Changing a nanobody against bacterial arsenate reductase

The target was a bacterial arsenate reductase, an enzyme that converts arsenate to arsenite. The site combined a stretch of helix and loop with the edge of a nearby strand and a helix near the end of the chain.

The target sequence was: MAATLYGFRSCDMVRNAIKWLDANGVAYTFFDYRKDALDPAVVDDWFARADWELVFNRNSTTFKELPEQQKVGIDAQRAKQMMLAETNLIKRPVLDTGDQLLLGFKAANWATALGK

The binder, a nanobody of 123 residues, began as: QVQLQESGGGLVQPGGSLRLSCAASGFTFSDHYMYWVRQAPEKGLEWVSTITKGGGTTYYKDSVKGRFTVSRDNAKNTLYLQMNSLKPEDAAQYYCAKGDFYGGIFNINALSRGQGTQVTVSS

Structure prediction before any mutation:
Amino acid sequence: MAATLYGFRSCDMVRNAIKWLDANGVAYTFFDYRKDALDPAVVDDWFARADWELVFNRNSTTFKELPEQQKVGIDAQRAKQMMLAETNLIKRPVLDTGDQLLLGFKAANWATALGK
Amino acid sequence: QVQLQESGGGLVQPGGSLRLSCAASGFTFSDHYMYWVRQAPEKGLEWVSTITKGGGTTYYKDSVKGRFTVSRDNAKNTLYLQMNSLKPEDAAQYYCAKGDFYGGIFNINALSRGQGTQVTVSS
């Protein structure tokens, strides 16, 4: 099964992941969620596999600049809505291999997970 | 030492019901997502259901939506799966699995799980 890499190409971490995947012969399809709307069902699938808090990017300037009332009491449903409205709130990149979901690029971790 | 003990499996007729339980120990149960996965003979592990730490959100494989209900009792360190309207394709060894996320990686085959409990559906 071919993997799907989600992100946008202007992100350094996404570019580094692409370079690494190409160098290591890993086949993938790239989905740019700034060019095409991310299907809400894809977010549901990510949240069914990984703790939503690990997919939700609280470290972004976009999140940090939100009013404090909007930052408390966030649950999985609210996080999904926020991520679909603002892609800066999505962890990037995301690699879905079918059997695995890899959140954020770290070459050593990806090498272990993908057998490289 | 994580321990997960599944129970409640058995033989039922199509359309019947079973309630699976999973007793957990050796970790802080309420800090973890919990999963039900299953394995039919000569098949890989198949994800069935997910429940969040507090139980507020549940997720289901499409083929079981409306028939299965996952729940948890964090005071009793127990995970449950209520299975209604059982079909022959539901027959499998069912496992309770503890959510772990190593280095930003989820792998269904690497989750800690118990020995499983057998569900058999036949007339």

All structures and outcomes here were computed predictions rather than measurements. Residues are numbered sequentially along each chain, without an antibody numbering scheme.

In the starting model, the binder's Tyr33, Tyr35 and Thr50 made hydrogen bonds to the target backbone between Ala48 and Trp52. Its third binding loop, CDR3, lay along the strand, pairing backbone to backbone with target Leu101 and Leu103.

The first variant combined Y35Q in CDR1 with N107Y in CDR3. Binder Tyr35 had rested against target Arg49 and hydrogen-bonded to its backbone, while Asn107 had touched target Gln100. Swapping in this pair left a far weaker predicted binder, with no reliable placement on the target. Glutamine may have been too short to replace the tyrosine's bond, though the new ring at 107 could also have interfered.

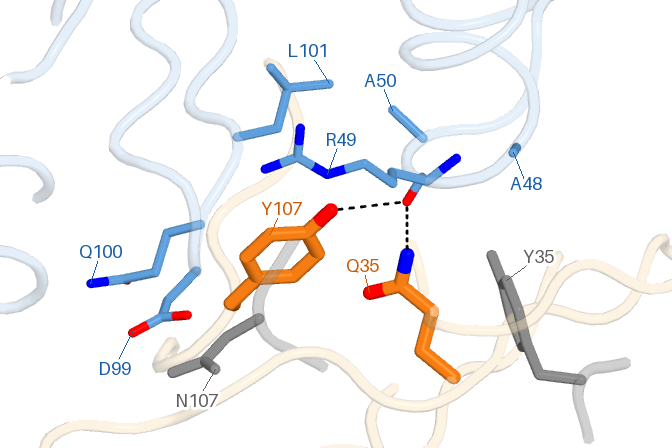
Binder replacements N107Y and Y35Q are shown near target Arg49 and Gln100, with old side chains gray, new ones orange and target residues blue. Here and below, any dashes link polar atoms that lie close in one sampled model; the text follows the consensus of the predictions, so the two can differ.

Next came Y33F, Y35S and Y59N. Binder Tyr33 had contacted target Ala50 and Asp51 and bonded to the Trp52 backbone, Tyr35 had held target Arg49, and Tyr59 in CDR2 had covered target Phe47 and Ala48. Once these were in, the binder was predicted to bind far more loosely, and its position became uncertain. Losing hydroxyl groups and aromatic surface together plausibly undermined both hydrogen bonding and packing.

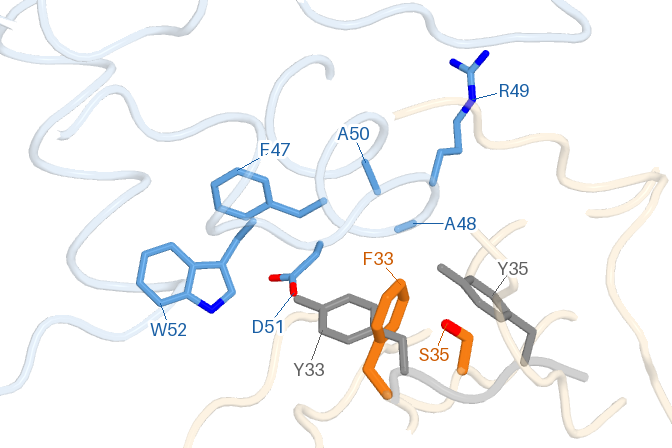
Binder Y33F and Y35S appear beside the target stretch from Phe47 to Trp52.

Y33W and G104F enlarged two binder residues, the tyrosine beside target Asp51 and the glycine whose backbone paired with target Leu103. The prediction was a large regression from the running best, still the starting design. No dependable complex emerged. Tryptophan lacks tyrosine's hydroxyl, and either new ring might have been hard to accommodate.

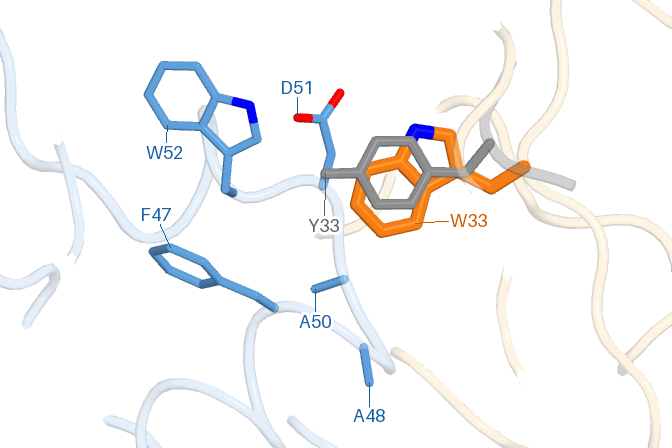
Binder Y33W is drawn with target Ala50, Asp51 and Trp52.

G55E in CDR2 and Y102N in CDR3 replaced residues that had no steady contact with the target. This variant was predicted to be better able to bind, and it became the running best. Neither new side chain made a lasting contact. Elsewhere, binder Tyr33 gained a bond to the target's Ala50 backbone, and binder Phe101 traded target Leu103 for Arg49 and Asp51. The benefit may have come indirectly, from how the loops settled.

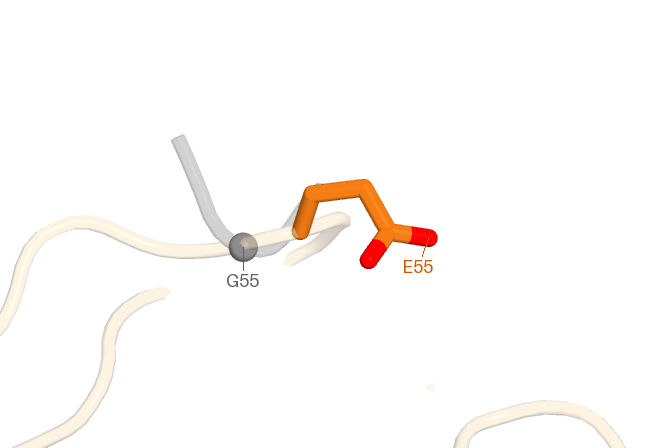
Binder G55E is shown with no target residue near enough to draw.

G104M and N107L then changed the binder's glycine opposite target Leu103 and its asparagine against target Gln100. By the prediction, they left it binding much less tightly. Met104 kept the backbone bond and added packing against target Leu54 and Leu103, and Leu107 still met Gln100. However, binder Ile108 lost its backbone bond and packing with target Asp99, and binder Phe101 left target Arg49. The added hydrophobic contact perhaps came at the expense of the rest of the loop.

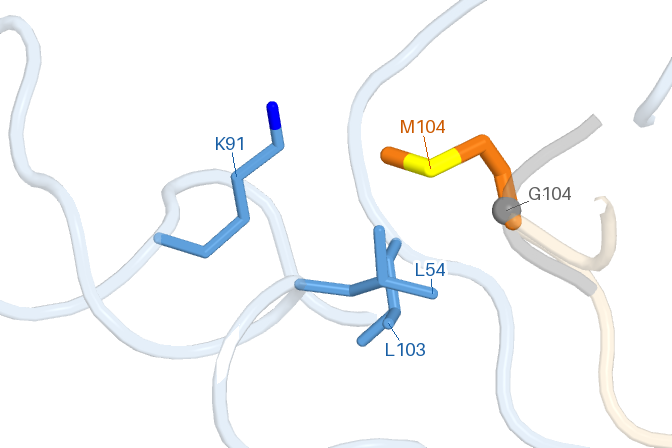
Binder G104M appears among target Leu54, Lys91 and Leu103.

Y33V was paired with T50M. Binder Tyr33 had by now been bonding to the target backbone at Phe47, Ala50 and Trp52, and binder Thr50 to that of Ala48. The swap gave a far weaker binder in the prediction, with no well-defined docking. Neither new side chain carries a hydroxyl, so the loss of those bonds was a likely cause.

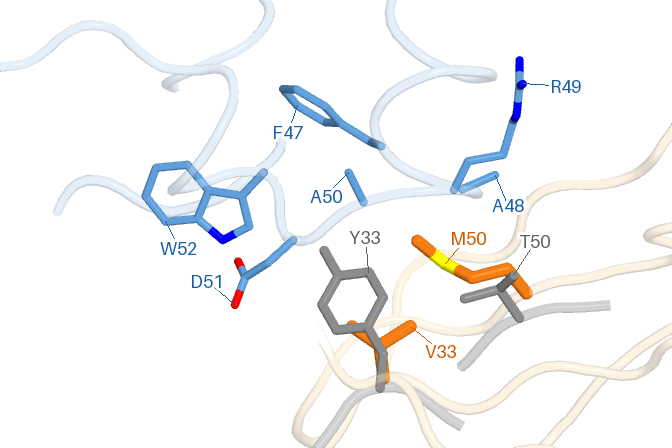
Binder Y33V and T50M are shown along target residues Phe47 through Trp52.

Another variant joined Y59H to G104K. Binder Tyr59 had lain across target Asp44, Phe47 and Ala48, and Gly104 had paired with target Leu103. With both changed, binding was expected to be much looser, and the model could not place the binder reliably. Histidine may have covered the helix less well, but its effect could not be separated from the lysine's.

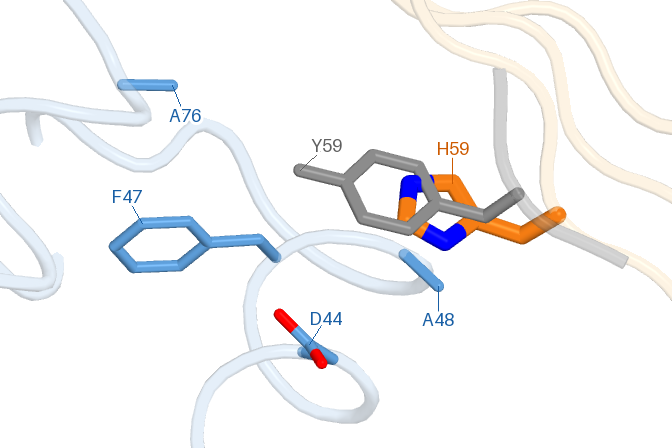
Binder Y59H is drawn with target Asp44, Phe47, Ala48 and Ala76.

G54R and N107S replaced a CDR2 glycine with no regular target partner and the asparagine against target Gln100. The result was a predicted improvement on the running best, and both were carried forward. Binder Arg54 found no steady partner, and Ser107 only grazed target Asp99 and Gln100. The binder also lost Phe101's contact with target Arg49, Ile105's with target Leu102, and Ile108's backbone bond to target Asp99. These contacts did not explain the gain.

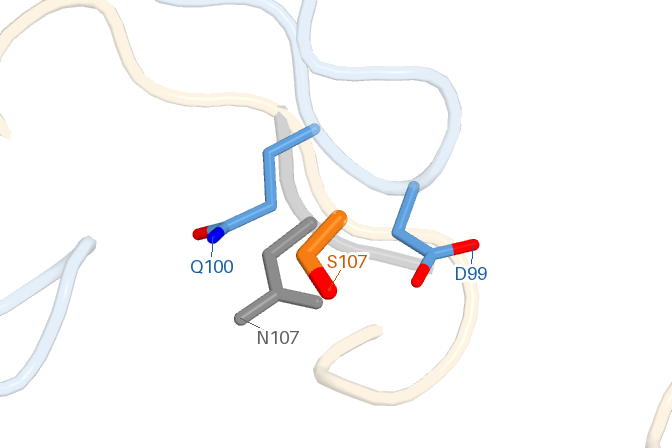
Binder N107S appears beside target Asp99 and Gln100.

Y33I and I105A altered the binder's backbone-bonding tyrosine and a CDR3 isoleucine resting on target Asn109 and Ala113. The variant was modelled as less able to bind. Ile33 touched only target Asp51, and Ala105 merely brushed target Leu101 and Leu102. New contacts, from binder Thr57 to target Ala76 and binder Ser107 to target Gln100, apparently could not make up for the missing bonds and bulk.

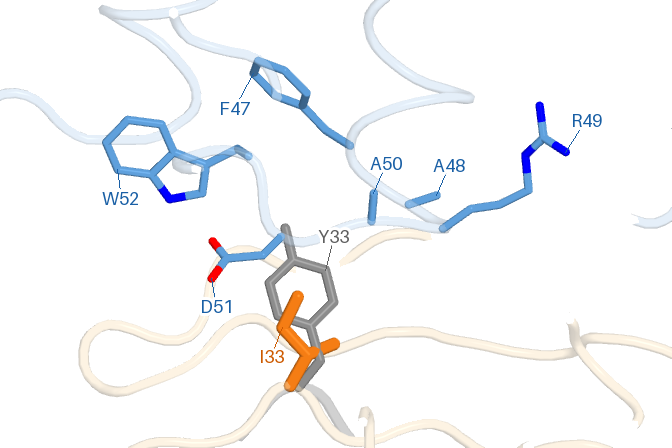
Binder Y33I is shown with the target segment from Phe47 to Trp52.

S30I, G99N and F101Y came together. Of the original binder residues, only Phe101 had steady contacts, with target Ala50, Asp51 and Leu54. The prediction left the binder binding about as tightly, and the running best was retained. Ile30 made no steady contact, Asn99 skimmed target Arg49, and Tyr101 kept target Asp51 and Leu54. Exchanging one aromatic ring for another probably disturbed little.

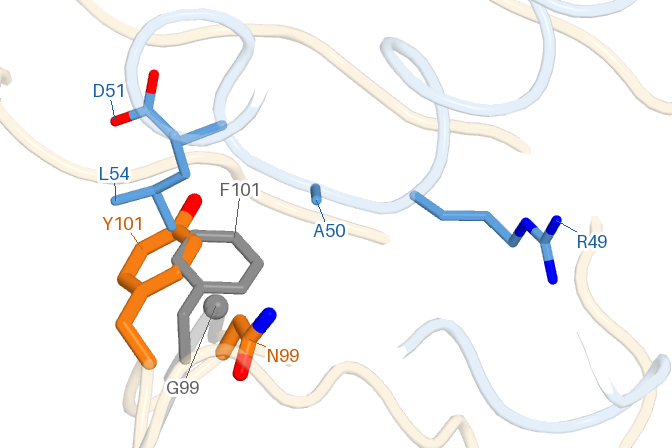
Binder F101Y and G99N are drawn near target Arg49, Ala50, Asp51 and Leu54.

F29I, F101S and G104R followed. Binder Phe29 had lacked a steady partner, Phe101 had lain against target Ala50, Asp51 and Leu54, and Gly104 had bonded to target Leu103. Swapping in all three produced a stronger predicted binder, the new running best. Neither Ile29 nor Ser101 held the target. Arg104 kept the backbone bond but sat near target Lys91 and Lys106, where like charges would ordinarily repel. Binder Ile105 regained target Leu102, while binder Gly103 lost its bond to target Asn109. The loop may have seated better, but the contacts offered no clear explanation.

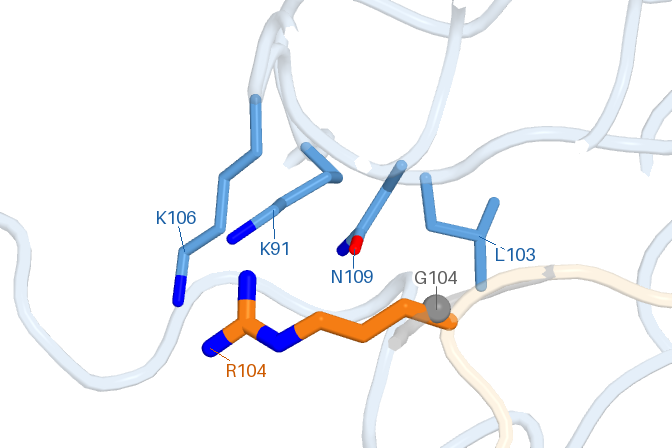
Binder G104R appears with target Lys91, Leu103, Lys106 and Asn109.

T52L and I105E changed a binder threonine lightly touching target Trp52 and the isoleucine nestled against target Leu102, Asn109 and Ala113. Once they were made, computed binding was far looser. Leu52 only grazed target Phe47, Trp52 and Ala76, and Glu105 retained just Leu102. A charge on that largely nonpolar patch was a plausible cost, although the leucine may have contributed.

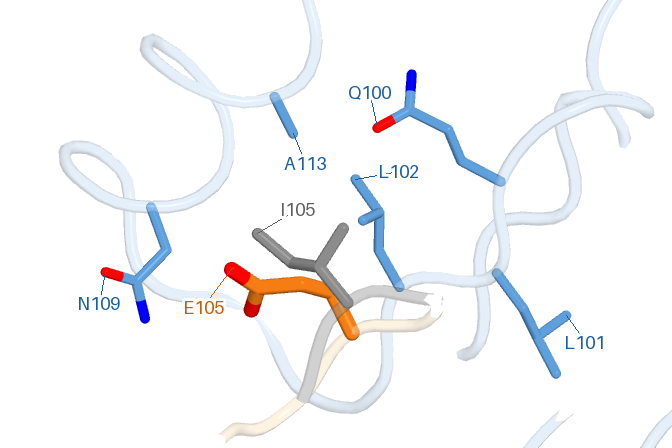
Binder I105E is shown near target Leu102, Asn109 and Ala113.

T50I and Y59N addressed two binder residues that shared target Ala48, with Thr50 bonding to its backbone and Tyr59 covering it along with Asp44 and Phe47. This was a steep predicted regression from the running best, without a trustworthy bound arrangement. Isoleucine cannot supply threonine's hydrogen bond, and asparagine has much less surface than tyrosine, so either might have loosened the hold on the helix.

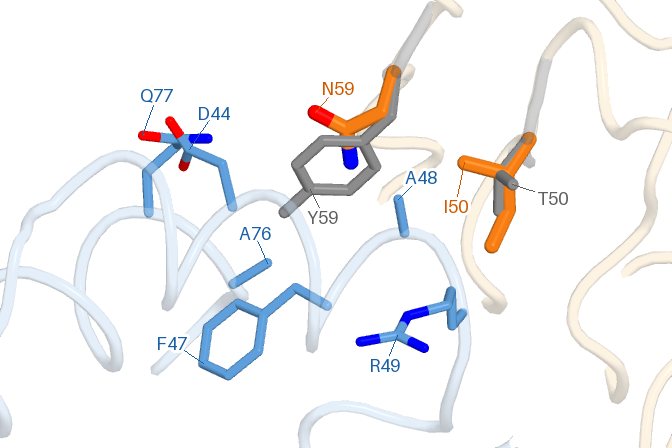
Binder Y59N and T50I are superimposed on the earlier pose, near target Asp44, Phe47 and Ala48.

Y33V returned, now with F106Q and I108H. Binder Tyr33 had bonded to and leaned on target Phe47, Ala50 and Trp52. Phe106 had pressed against target Arg49 and paired with the Leu101 backbone, while Ile108 had just reached target Asp99. The variant was expected to be far less able to bind. The binder shifted, and none of the new residues kept a steady contact. Removing aromatic anchors from both CDR1 and CDR3 probably outweighed any relief from binder Arg104 leaving target Lys91.

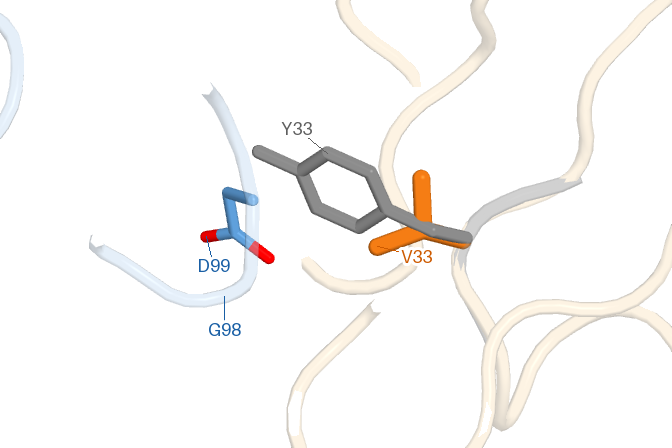
Binder Y33V is shown with target Gly98 and Asp99 in an overlay of the two designs.

The next replacements were T52V, R104K and F106M. Binder Thr52 had brushed target Trp52, Arg104 had paired with target Leu103, and Phe106 had met target Arg49 and Leu101. In the prediction, these left the binder binding far less tightly, with no settled position. Although each looked conservative, methionine lacks the flat ring that can lie against an arginine, which may have been part of the cost.

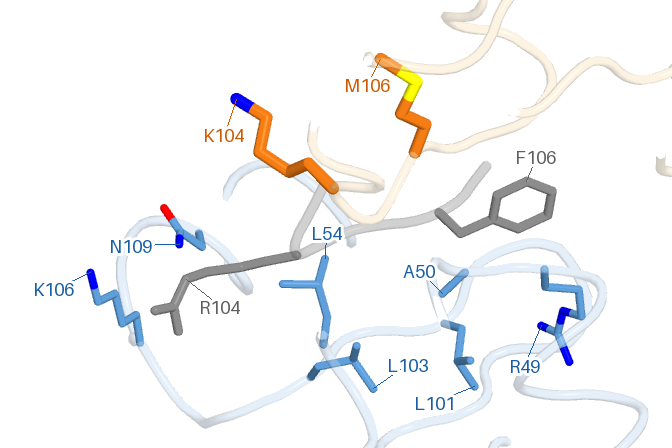
Binder F106M and R104K are drawn with target Arg49, Leu101, Leu103 and Lys106.

I105L and F106P changed neighbors in the binder, one against target Leu102, Asn109 and Ala113, the other against target Arg49 and bonded to Leu101. The exchange yielded a much weaker predicted binder that could not be docked with confidence. Proline has no backbone amide hydrogen and fits strands poorly, so it may have broken the pairing, though leucine's different shape was not tested alone.

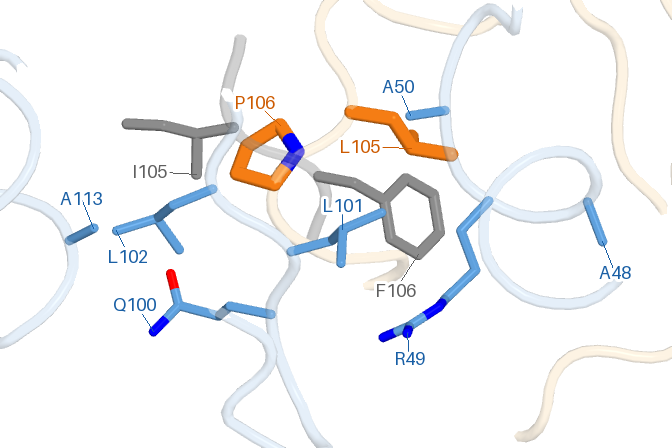
Binder I105L and F106P are overlaid on the earlier pose, beside target Arg49, Leu101 and Leu102.

K53E was tried with I105W. Binder Lys53 had formed salt bridges with target Asp51 and Glu53, and Ile105 had occupied the patch by target Leu102 and Ala113. With both in place, the binder was predicted to bind far more loosely, and no reliable complex was found. The reversed charge probably faced repulsion from the acidic pair, and tryptophan may have been too large for the patch.

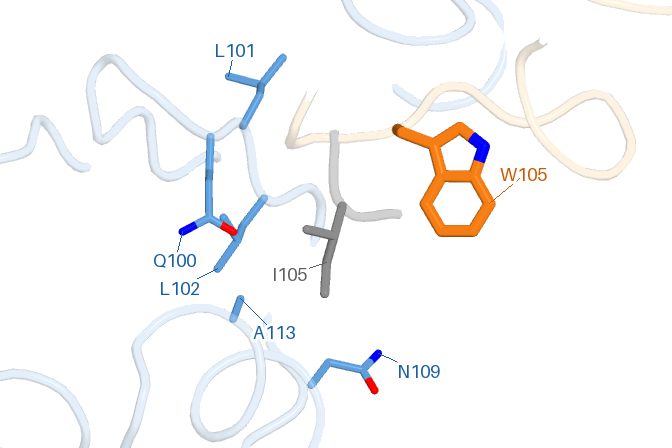
Binder I105W is laid onto the earlier pose, near target Leu102, Asn109 and Ala113.

The best design overall therefore carried F29I, G54R, G55E, F101S, Y102N, G104R and N107S. It was predicted to bind far better than the start, with a confidently modelled interface. In that model, binder Glu55 hydrogen-bonded to target Trp52 and touched Asp75, and binder Thr57 met target Ala76.

Its sequence was: QVQLQESGGGLVQPGGSLRLSCAASGFTISDHYMYWVRQAPEKGLEWVSTITKREGTTYYKDSVKGRFTVSRDNAKNTLYLQMNSLKPEDAAQYYCAKGDSNGRIFSINALSRGQGTQVTVSS

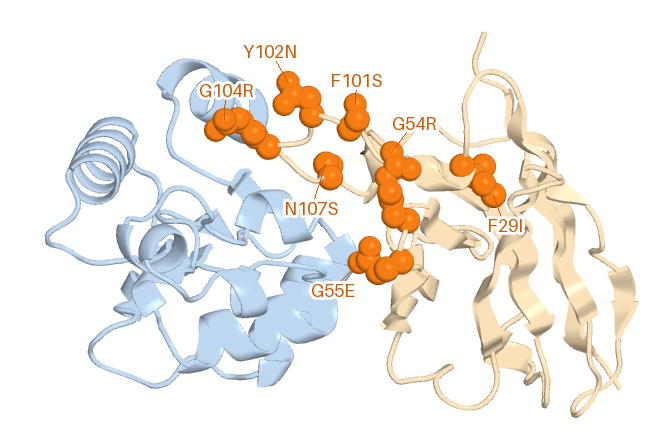
The whole final complex is shown with the target pale blue, the binder pale orange and side chains that differ from the start as orange spheres.

What, then, did this target want from a binder? Along the target's Phe47 to Trp52 stretch, the predictions favored side chains that both packed and offered a hydroxyl to the backbone, as binder Tyr33, Tyr35 and Thr50 did. The binder's aromatic Trp47 and Tyr59 covered target Ala48, and its positive Lys53 complemented target Asp51 and Glu53.

Along the strand, the predictions favored a CDR3 backbone paired with target Leu101 and Leu103, a medium-sized hydrophobic isoleucine at binder position 105, and an aromatic ring at 106 against target Arg49. Binder position 104 followed no simple rule, since arginine appeared in an improved variant, whereas phenylalanine, methionine and lysine appeared in much poorer ones.

Because replacements always came in groups, these preferences remained inferences. The predicted gains came from variants that changed peripheral and loop positions while preserving those anchors. The predictions argued against stripping the anchors' hydroxyls or rings, placing an acid opposite the target's acidic pair, shrinking, charging or enlarging binder position 105, and putting proline into the paired strand.